Minibinder design against bacterial thioredoxin-dependent peroxiredoxin Bcp

Target sequence: MKIKVGSKIENIELSTADGNIFKTSSLKNKRYLLTFYRFASCPLCNLRINEFVKRYDEFGENFTMVGIFHSSTKNLNHFTSHHKVPFILLADENYKYFKKYEVERSFFRFFISQVTLGPKIFFAMFKGFIPYRIKGHIEILPVDILVNEMGVVEKVKYGKDIGDHLSFDEIKNFSQKDS

Starting binder sequence: GEPLEILLKLYEKYPEAFYKFYKERIAKSKDEEIREFFLKFSDFSSEVLKKLGKMLFKAYIEYDKKVKKVN

Predicted starting complex, target first:
């Protein structure tokens, strides 16, 4: 079932890139961004994570991020450990939560994105985010979810293309809201 | 062929057309970092685009073949 505004997010339990078990229920009284990314070597996904790391101090103090990839733990660590993220990246190798929350897949939108988002993709590759090995579905469209301190979904965006996310400012503003 | 193989061949055969198309879209981009990259990096030519496109689409095609083989 697709995630709806006003619902309570159910616990998500997956391995971190480091191989530890993480549960979103551990985020008691915290605001967070929950993102369903794509495959671990995705240039645009890594470009976005790089931006979040560079600008992490702009977010509110009672805020964190949880990013989920269709990947094994080992493959996720391989392609993302260099970021040294101050937040959580999780591996959903069995596609369990991608399927549960009806994260969309579209070969057509993926294919069109190679042309329409070409400049951004090649910019990301030039920065070193080169997908020389792909172990995960290539046509996944991302999902961004803003979850408040009560575990309630305040915003959800099922992306219309492979790079269609909530804006940085929208996430920043959410992260800085008073309880 | 398959759509990914066709796009790869187009990148290999007509990199100047893709370069021109991307340059025009970049000139209108509000993303300053991307605009600056394409404007200041004179070595980002049709030849660089051809090489990067080849790397990208070969990876996609390799994945696609693996998925189809696992029937």
């Amino acid at each position: 079932m697709k995630i709806k505004v006003g619902s309570k997010i159910e616990n998500i339990e997956l391995s971190t890139a480091d191989g530890n078990i993480f549960k979103t229920s551990s985020l008691k009284n915290k605001r967070y961004l929950l993102t369903f990314y794509r495959f671990a070597s995705c240039p645009l996904c890594n470009l976005r994570i790089n931006e979040f790391v560079k600008r992490y101090d702009e977010f509110g103090e009672n805020f964190t991020m949880v990013g989920i990839f269709h990947s094994s733990t080992k493959n996720l660590n391989h392609f993302t450990s260099h970021h040294k993220v101050p937040f959580i990246l999780l591996a959903d190798e069995n596609y369990k939560y991608f399927k549960k929350y009806e994260v969309e897949r579209s070969f057509f939108r993926f294919f069109i994105s190679q042309v329409t988002l070409g400049p951004k993709i090649f910019f990301a590759m030039f920065k070193g985010f080169i997908p020389y090995r792909i172990k995960g579905h290539i046509e996944i469209l991302p999902v961004d979810i803003l979850v408040n301190e009560m575990g309630v979904v305040e915003k959800v965006k099922y992306g219309k293309d492979i790079g269609d996310h909530l804006s940085f400012d929208e996430i920043k503003n959410f992260s800085q809201k008073d309880s | 062929g398959e759509p990914l193989e066709i796009l790869l061949k187009l990148y290999e055969k007509y990199p100047e057309a893709f370069y021109k198309f991307y340059k025009e879209r970049i000139a209108k981009s509000k993303d300053e970092e991307i605009r600056e990259f394409f404007l200041k990096f004179s070595d980002f030519s049709s030849e660089v685009l051809k090489k990067l496109g080849k790397m990208l689409f070969k990876a996609y095609i390799e994945y696609d073949k693996k998925v189809k083989k696992v029937n």

All structures and binding outcomes described here were predicted by computation, not measured.

1. The first variant carried F44->V, and the modelled interface deteriorated. Binder position 44 lay in the loop before helix 4, and neither the phenylalanine nor the valine kept a consistent contact with the target, so the contacts did not explain the result. The larger ring may have helped hold the binder's own fold together. The starting sequence remained the working design.

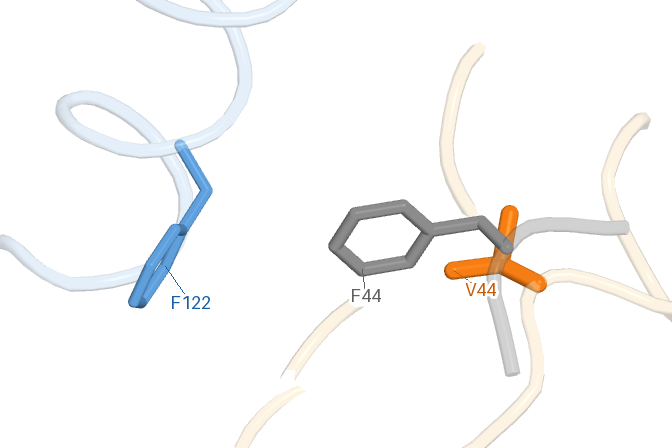
Close-up of F44->V with target F122, showing the old side chain in gray, the new one in orange and the target in blue. Throughout, dashed lines are the polar contacts of just the one model drawn; the text goes by what most predictions agree on, which may be fewer bonds.

2. With R25->L + L56->F, the modelled interface deteriorated sharply. Binder R25, in helix 2, had only grazed target T116, while L56, in helix 4, had rested against target M125 and P131. The variant could not be placed reliably on the target, leaving no new contacts to compare. A rigid phenyl ring may have been too bulky at 56, or the loss of a polar side chain at 25 may have mattered, but the effects could not be separated. Neither substitution was kept.

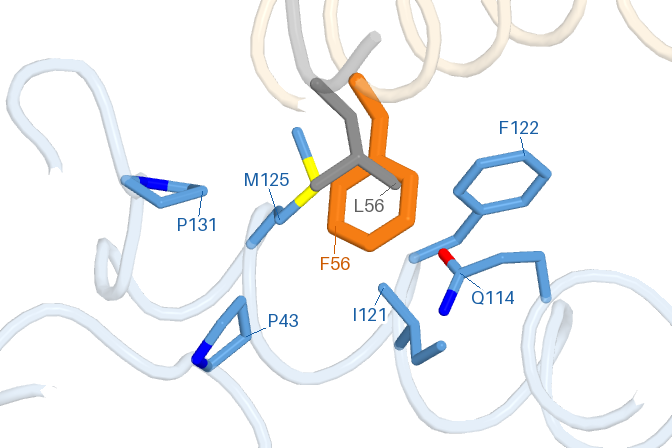
L56->F with target residues including I121, F122, M125 and P131.

3. I34->V, in binder helix 3, improved the modelled interface. The isoleucine had lain against target K120 and F123. Valine kept those contacts and also reached target P119, and binder D31, in the preceding loop, gained a salt bridge with target K120. Valine is branched and hydrophobic like isoleucine but one carbon smaller, which may have let this part of the binder settle closer to the target helix. The variant became the working design.

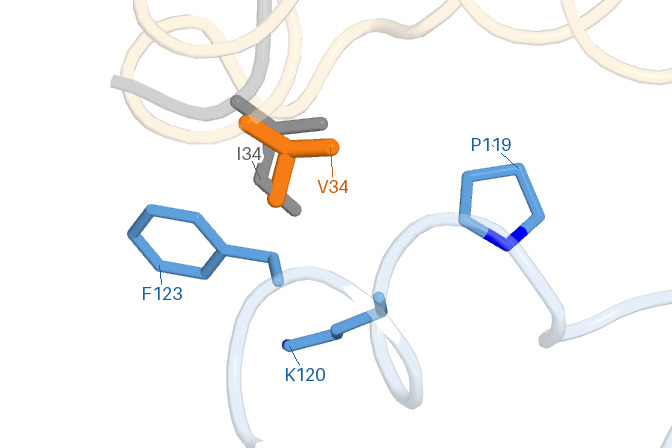
I34->V with target P119, K120 and F123.

4. Y11->R, in binder helix 1, caused a large deterioration of the modelled interface. The tyrosine had leaned on target F122, and with arginine no dependable binding arrangement emerged. A charged side chain was probably a poor neighbour for that nonpolar ring, and removing the tyrosine may also have disturbed the binder's internal packing. The working design retained Y11.

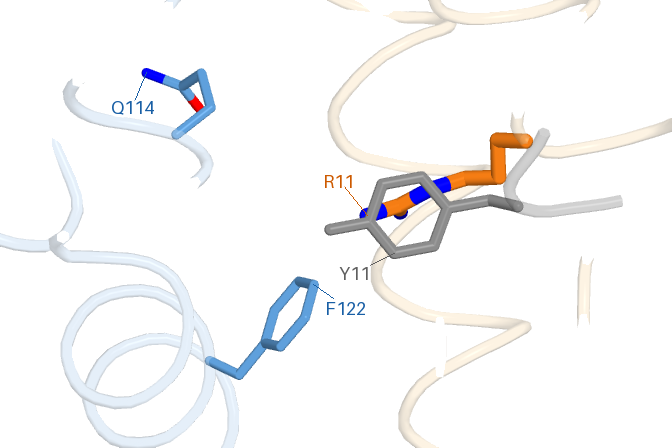
Y11->R with target Q114 and F122.

5. The next variant combined I26->Y + F57->L, and its modelled interface deteriorated markedly. In binder helix 2, tyrosine met target P119 just as isoleucine had. In helix 4, leucine failed to maintain the contact that F57 had made with target Q114. Elsewhere, binder L4 gained a contact with target F111, while binder L52 lost touch with target F126. Losing the broad ring at 57 was a plausible cause, but so was crowding by the larger residue at 26. Both substitutions were discarded.

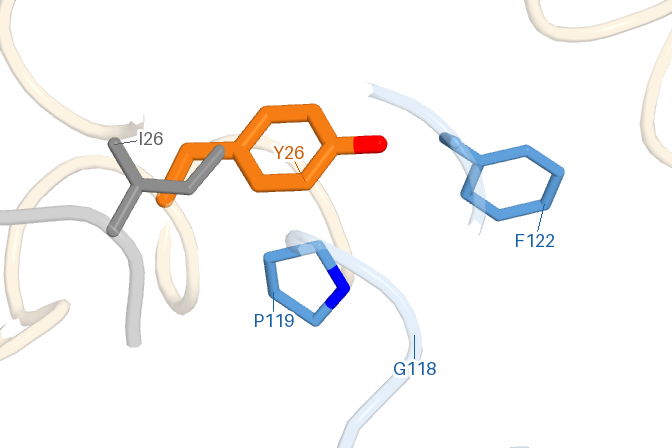
I26->Y with target G118, P119 and F122.

6. After Y63->K, in binder helix 4, the modelled interface deteriorated steeply. The tyrosine had spread across a target loop, touching I134, G136, H137 and I138 and hydrogen bonding to H137. Lysine reached only I134 and G136, and binder V48 also lost its contact with target F126. The loop appeared to suit a flat ring with a polar tip, whose coverage and hydrogen bond a thin, flexible lysine did not reproduce. Y63 stayed in the working design.

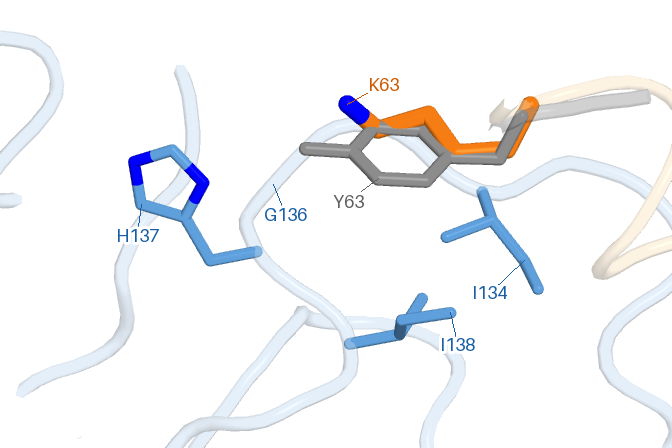
Y63->K with target I134, G136, H137 and I138.

7. L52->A + M55->I, both in binder helix 4, improved the modelled interface. Despite its small size, alanine still touched target F122 and F126, as leucine had. At 55, the methionine's contact with target I130 gave way to an isoleucine contact with target M125. Binder L56 gained a contact with target F122, and binder F38 lost one with target P119. Shorter hydrophobic side chains may have let helix 4 sit more snugly against the target's protruding rings, although neither substitution could be credited individually. Both joined V34 in the working design.

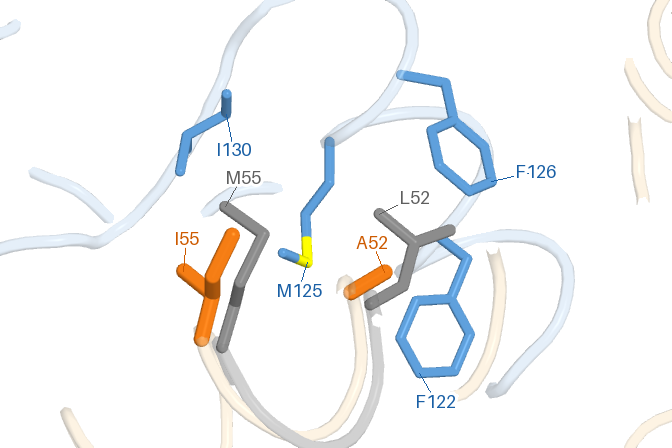
L52->A + M55->I with target F122, M125, F126 and I130.

8. F37->M + Y60->V led to a severe deterioration of the modelled interface. Binder F37, in helix 3, had met the rings of target F123 and F126. Y60, in helix 4, had nestled among target F110, Q114, I134 and I138, with a hydrogen bond to Q114. No trustworthy placement was found for the variant. Valine could offer neither the reach nor the hydroxyl of tyrosine, and methionine lacked a flat aromatic face, so either change could have contributed. The pair was dropped.

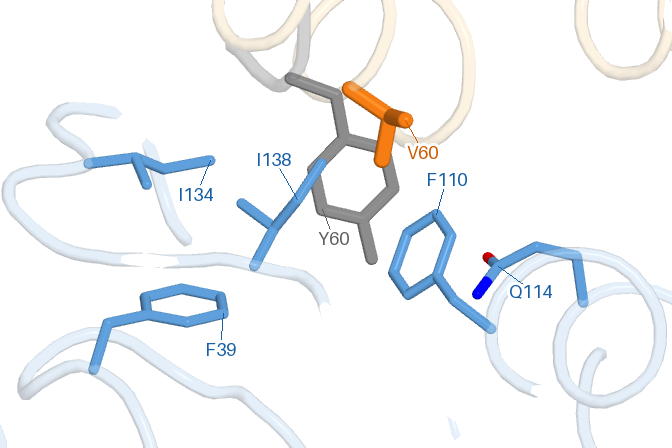
Y60->V with target F39, F110, Q114, I134 and I138.

9. The substitution V48->A, near the start of binder helix 4, made the modelled interface deteriorate. Valine had sat against target F126, whereas alanine only brushed it. A methyl group had been enough to touch this ring from position 52, but from 48 it seemed too short to give useful hydrophobic contact. The working design kept V48.

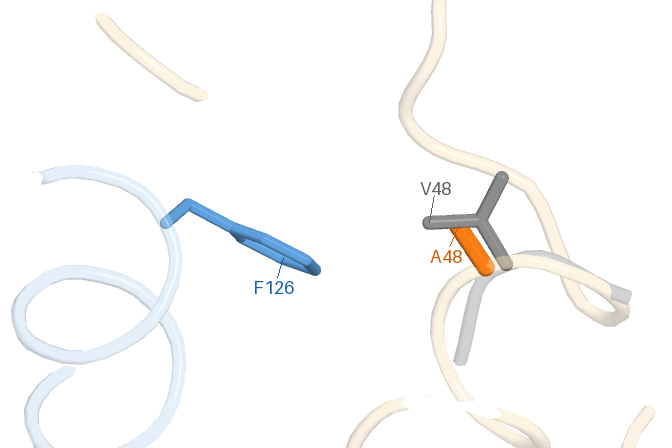
V48->A with target F126.

10. When R25->Y was made in binder helix 2, the modelled interface deteriorated. In the working design, the arginine lay against target T116 and hydrogen bonded to its backbone. Tyrosine preserved a hydrogen bond to that backbone but rested on target P119 instead. Nearby, binder F21 lost its contact with target V115, and binder Y22 lost its hydrogen bond to the backbone of target Q114. The stiff ring may have shifted helix 2 at the expense of these neighbours. R25 was retained.

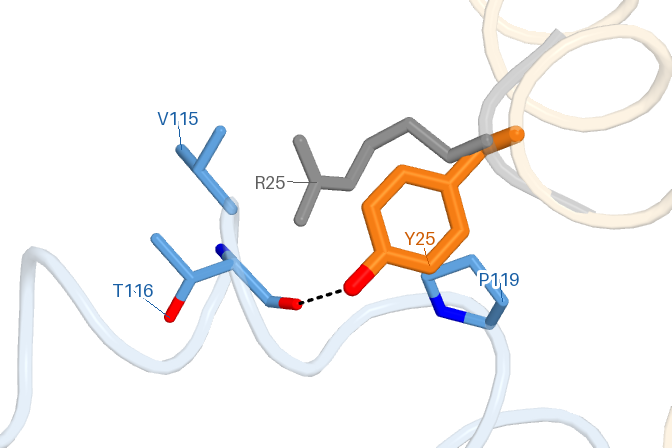
R25->Y with target V115, T116 and P119.

11. For L7->V + I26->D, the modelled interface deteriorated greatly. Binder L7, in helix 1, had touched target F111, and I26, in helix 2, had touched target P119. The position of the variant on the target was too uncertain to read new contacts. Valine kept position 7 hydrophobic, whereas aspartate brought a charge to a site facing a nonpolar proline ring. That made I26->D the likelier cause on chemical grounds, though this variant alone could not show it. The working design was unchanged.

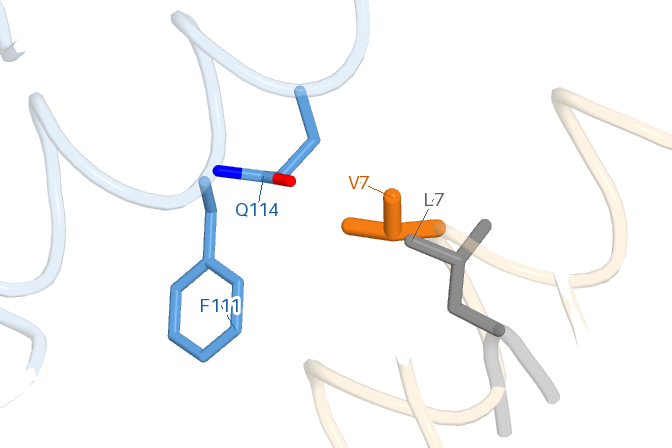
L7->V with target F111 and Q114.

12. L49->Y, in binder helix 4, brought a pronounced deterioration of the modelled interface. Tyrosine touched target F122 as leucine had, but the surrounding contacts changed. Binder L56 lost target F122, binder F41 lost target F126, and binder E33 lost a salt bridge with target K54, while binder F38 regained target P119. The larger ring probably crowded the space around F122 and displaced other binder side chains. L49 was left in place.

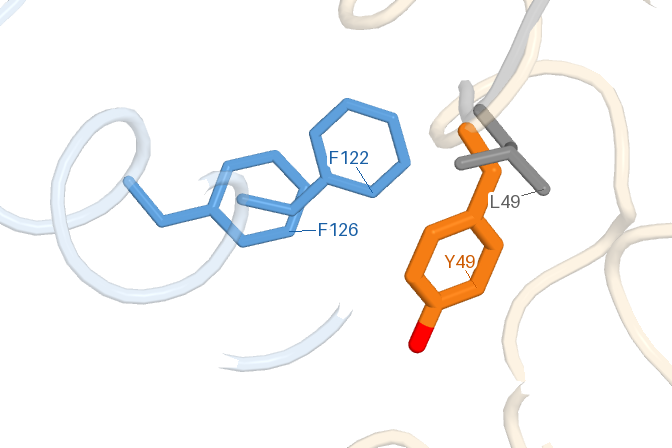
L49->Y with target F122 and F126.

13. L7->V was then tried alone, and the modelled interface improved. Valine maintained the leucine's contact with target F111. Binder R25 gained a hydrogen bond to the backbone of target V115, although its side chain no longer lay against T116. Binder Y11 lost its contact with target F122, and the salt bridge from binder E33 to target K54 disappeared. These mixed changes did not clearly explain the gain, though a smaller side chain may have eased the fit of helix 1. The result also pointed to I26->D as the damaging substitution in variant 11. V7 entered the working design.

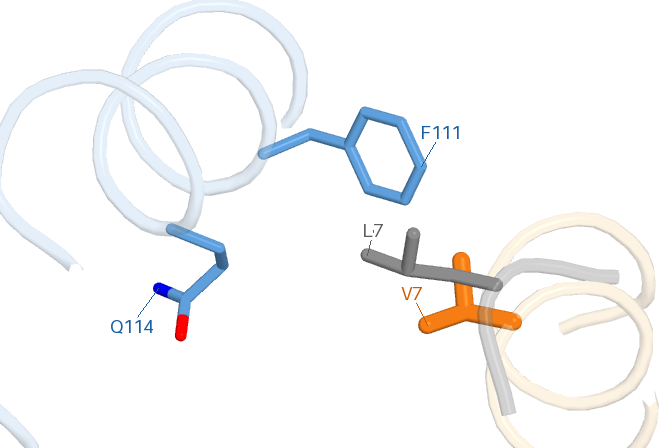
L7->V with target F111 and Q114.

14. With Y22->Q + A59->S, the modelled interface deteriorated by a wide margin. Binder Y22, in helix 2, had covered target G118, P119 and F122 and hydrogen bonded to the backbone of target Q114. Glutamine retained only the F122 contact. In helix 4, serine kept the alanine's contact with target I134 and added a hydrogen bond to the backbone of target P131. Binder L4 lost target F107 and F110, and binder R25 lost its bond to target V115 while gaining contact with P119. The new serine bond may have been small compensation for the missing ring, but the substitutions were not tested separately. Neither was adopted.

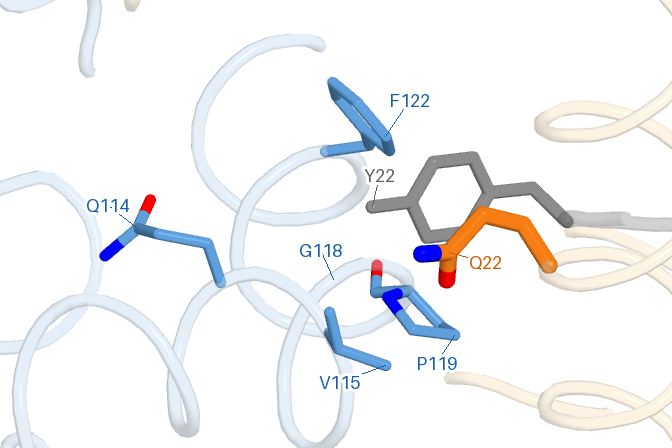
Y22->Q with target Q114, V115, G118, P119 and F122.

15. P3->E + Y22->Q produced a large deterioration of the modelled interface. Binder P3, in helix 1, had touched target F107 and F111, whereas glutamate met only F107. Glutamine at 22 here kept the backbone hydrogen bond to target Q114 and the contacts with G118 and F122, but again missed P119. Binder L4 exchanged target F110 for I138, and binder Y19 and R25 gained contacts with target F122 and T116, respectively. Binder F44 lost target F126, and binder F57 lost target Q114. Taken together, the Y22->Q variants suggested that a hydrogen bond could not replace the ring's coverage, although the charge at position 3 may also have hurt. The pair was not carried forward.

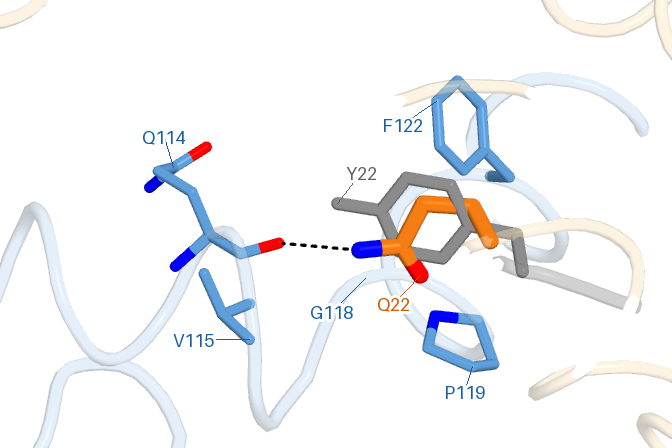
Y22->Q with target Q114, V115, G118, P119 and F122.

The best design overall was variant 13, carrying L7->V + I34->V + L52->A + M55->I. Its modelled interface was confidently predicted and greatly improved over the start.

Final binder sequence: GEPLEIVLKLYEKYPEAFYKFYKERIAKSKDEEVREFFLKFSDFSSEVLKKAGKILFKAYIEYDKKVKKVN

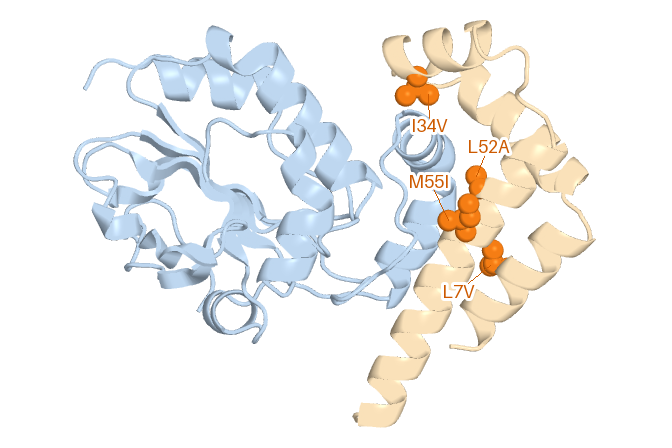
The whole final complex, with the target in pale blue, the binder in pale orange and the side chains that differ from the start as orange spheres.

The predictions favored a largely hydrophobic binder surface fitted around the target's exposed phenylalanines. Binder P3, L4 and V7 covered the patch at target F107, F110 and F111, while F37, F38, F41, F44, V48, L49 and A52 surrounded target F122, F123 and F126. Compact side chains were favored at 7 and 34, and at 52 and 55 as a pair, but 48 preferred valine to alanine and 49 preferred leucine to tyrosine.

The predictions also favored keeping the binder's aromatic residues. The evidence was direct for Y63 on the target's 134–138 loop and for Y11 and F44, and came only from paired substitutions for Y22, F37, F57 and Y60. Useful-looking polar contacts included those from binder Y22 and Y60 to target Q114, Y63 to target H137, R25 to the target backbone at V115 and T116, and D31 to target K120. The changes to avoid, according to the predictions, were charges at 11, 63 and probably 26, tyrosine at 25 or 49, and the removal of rings that covered broad stretches of the target.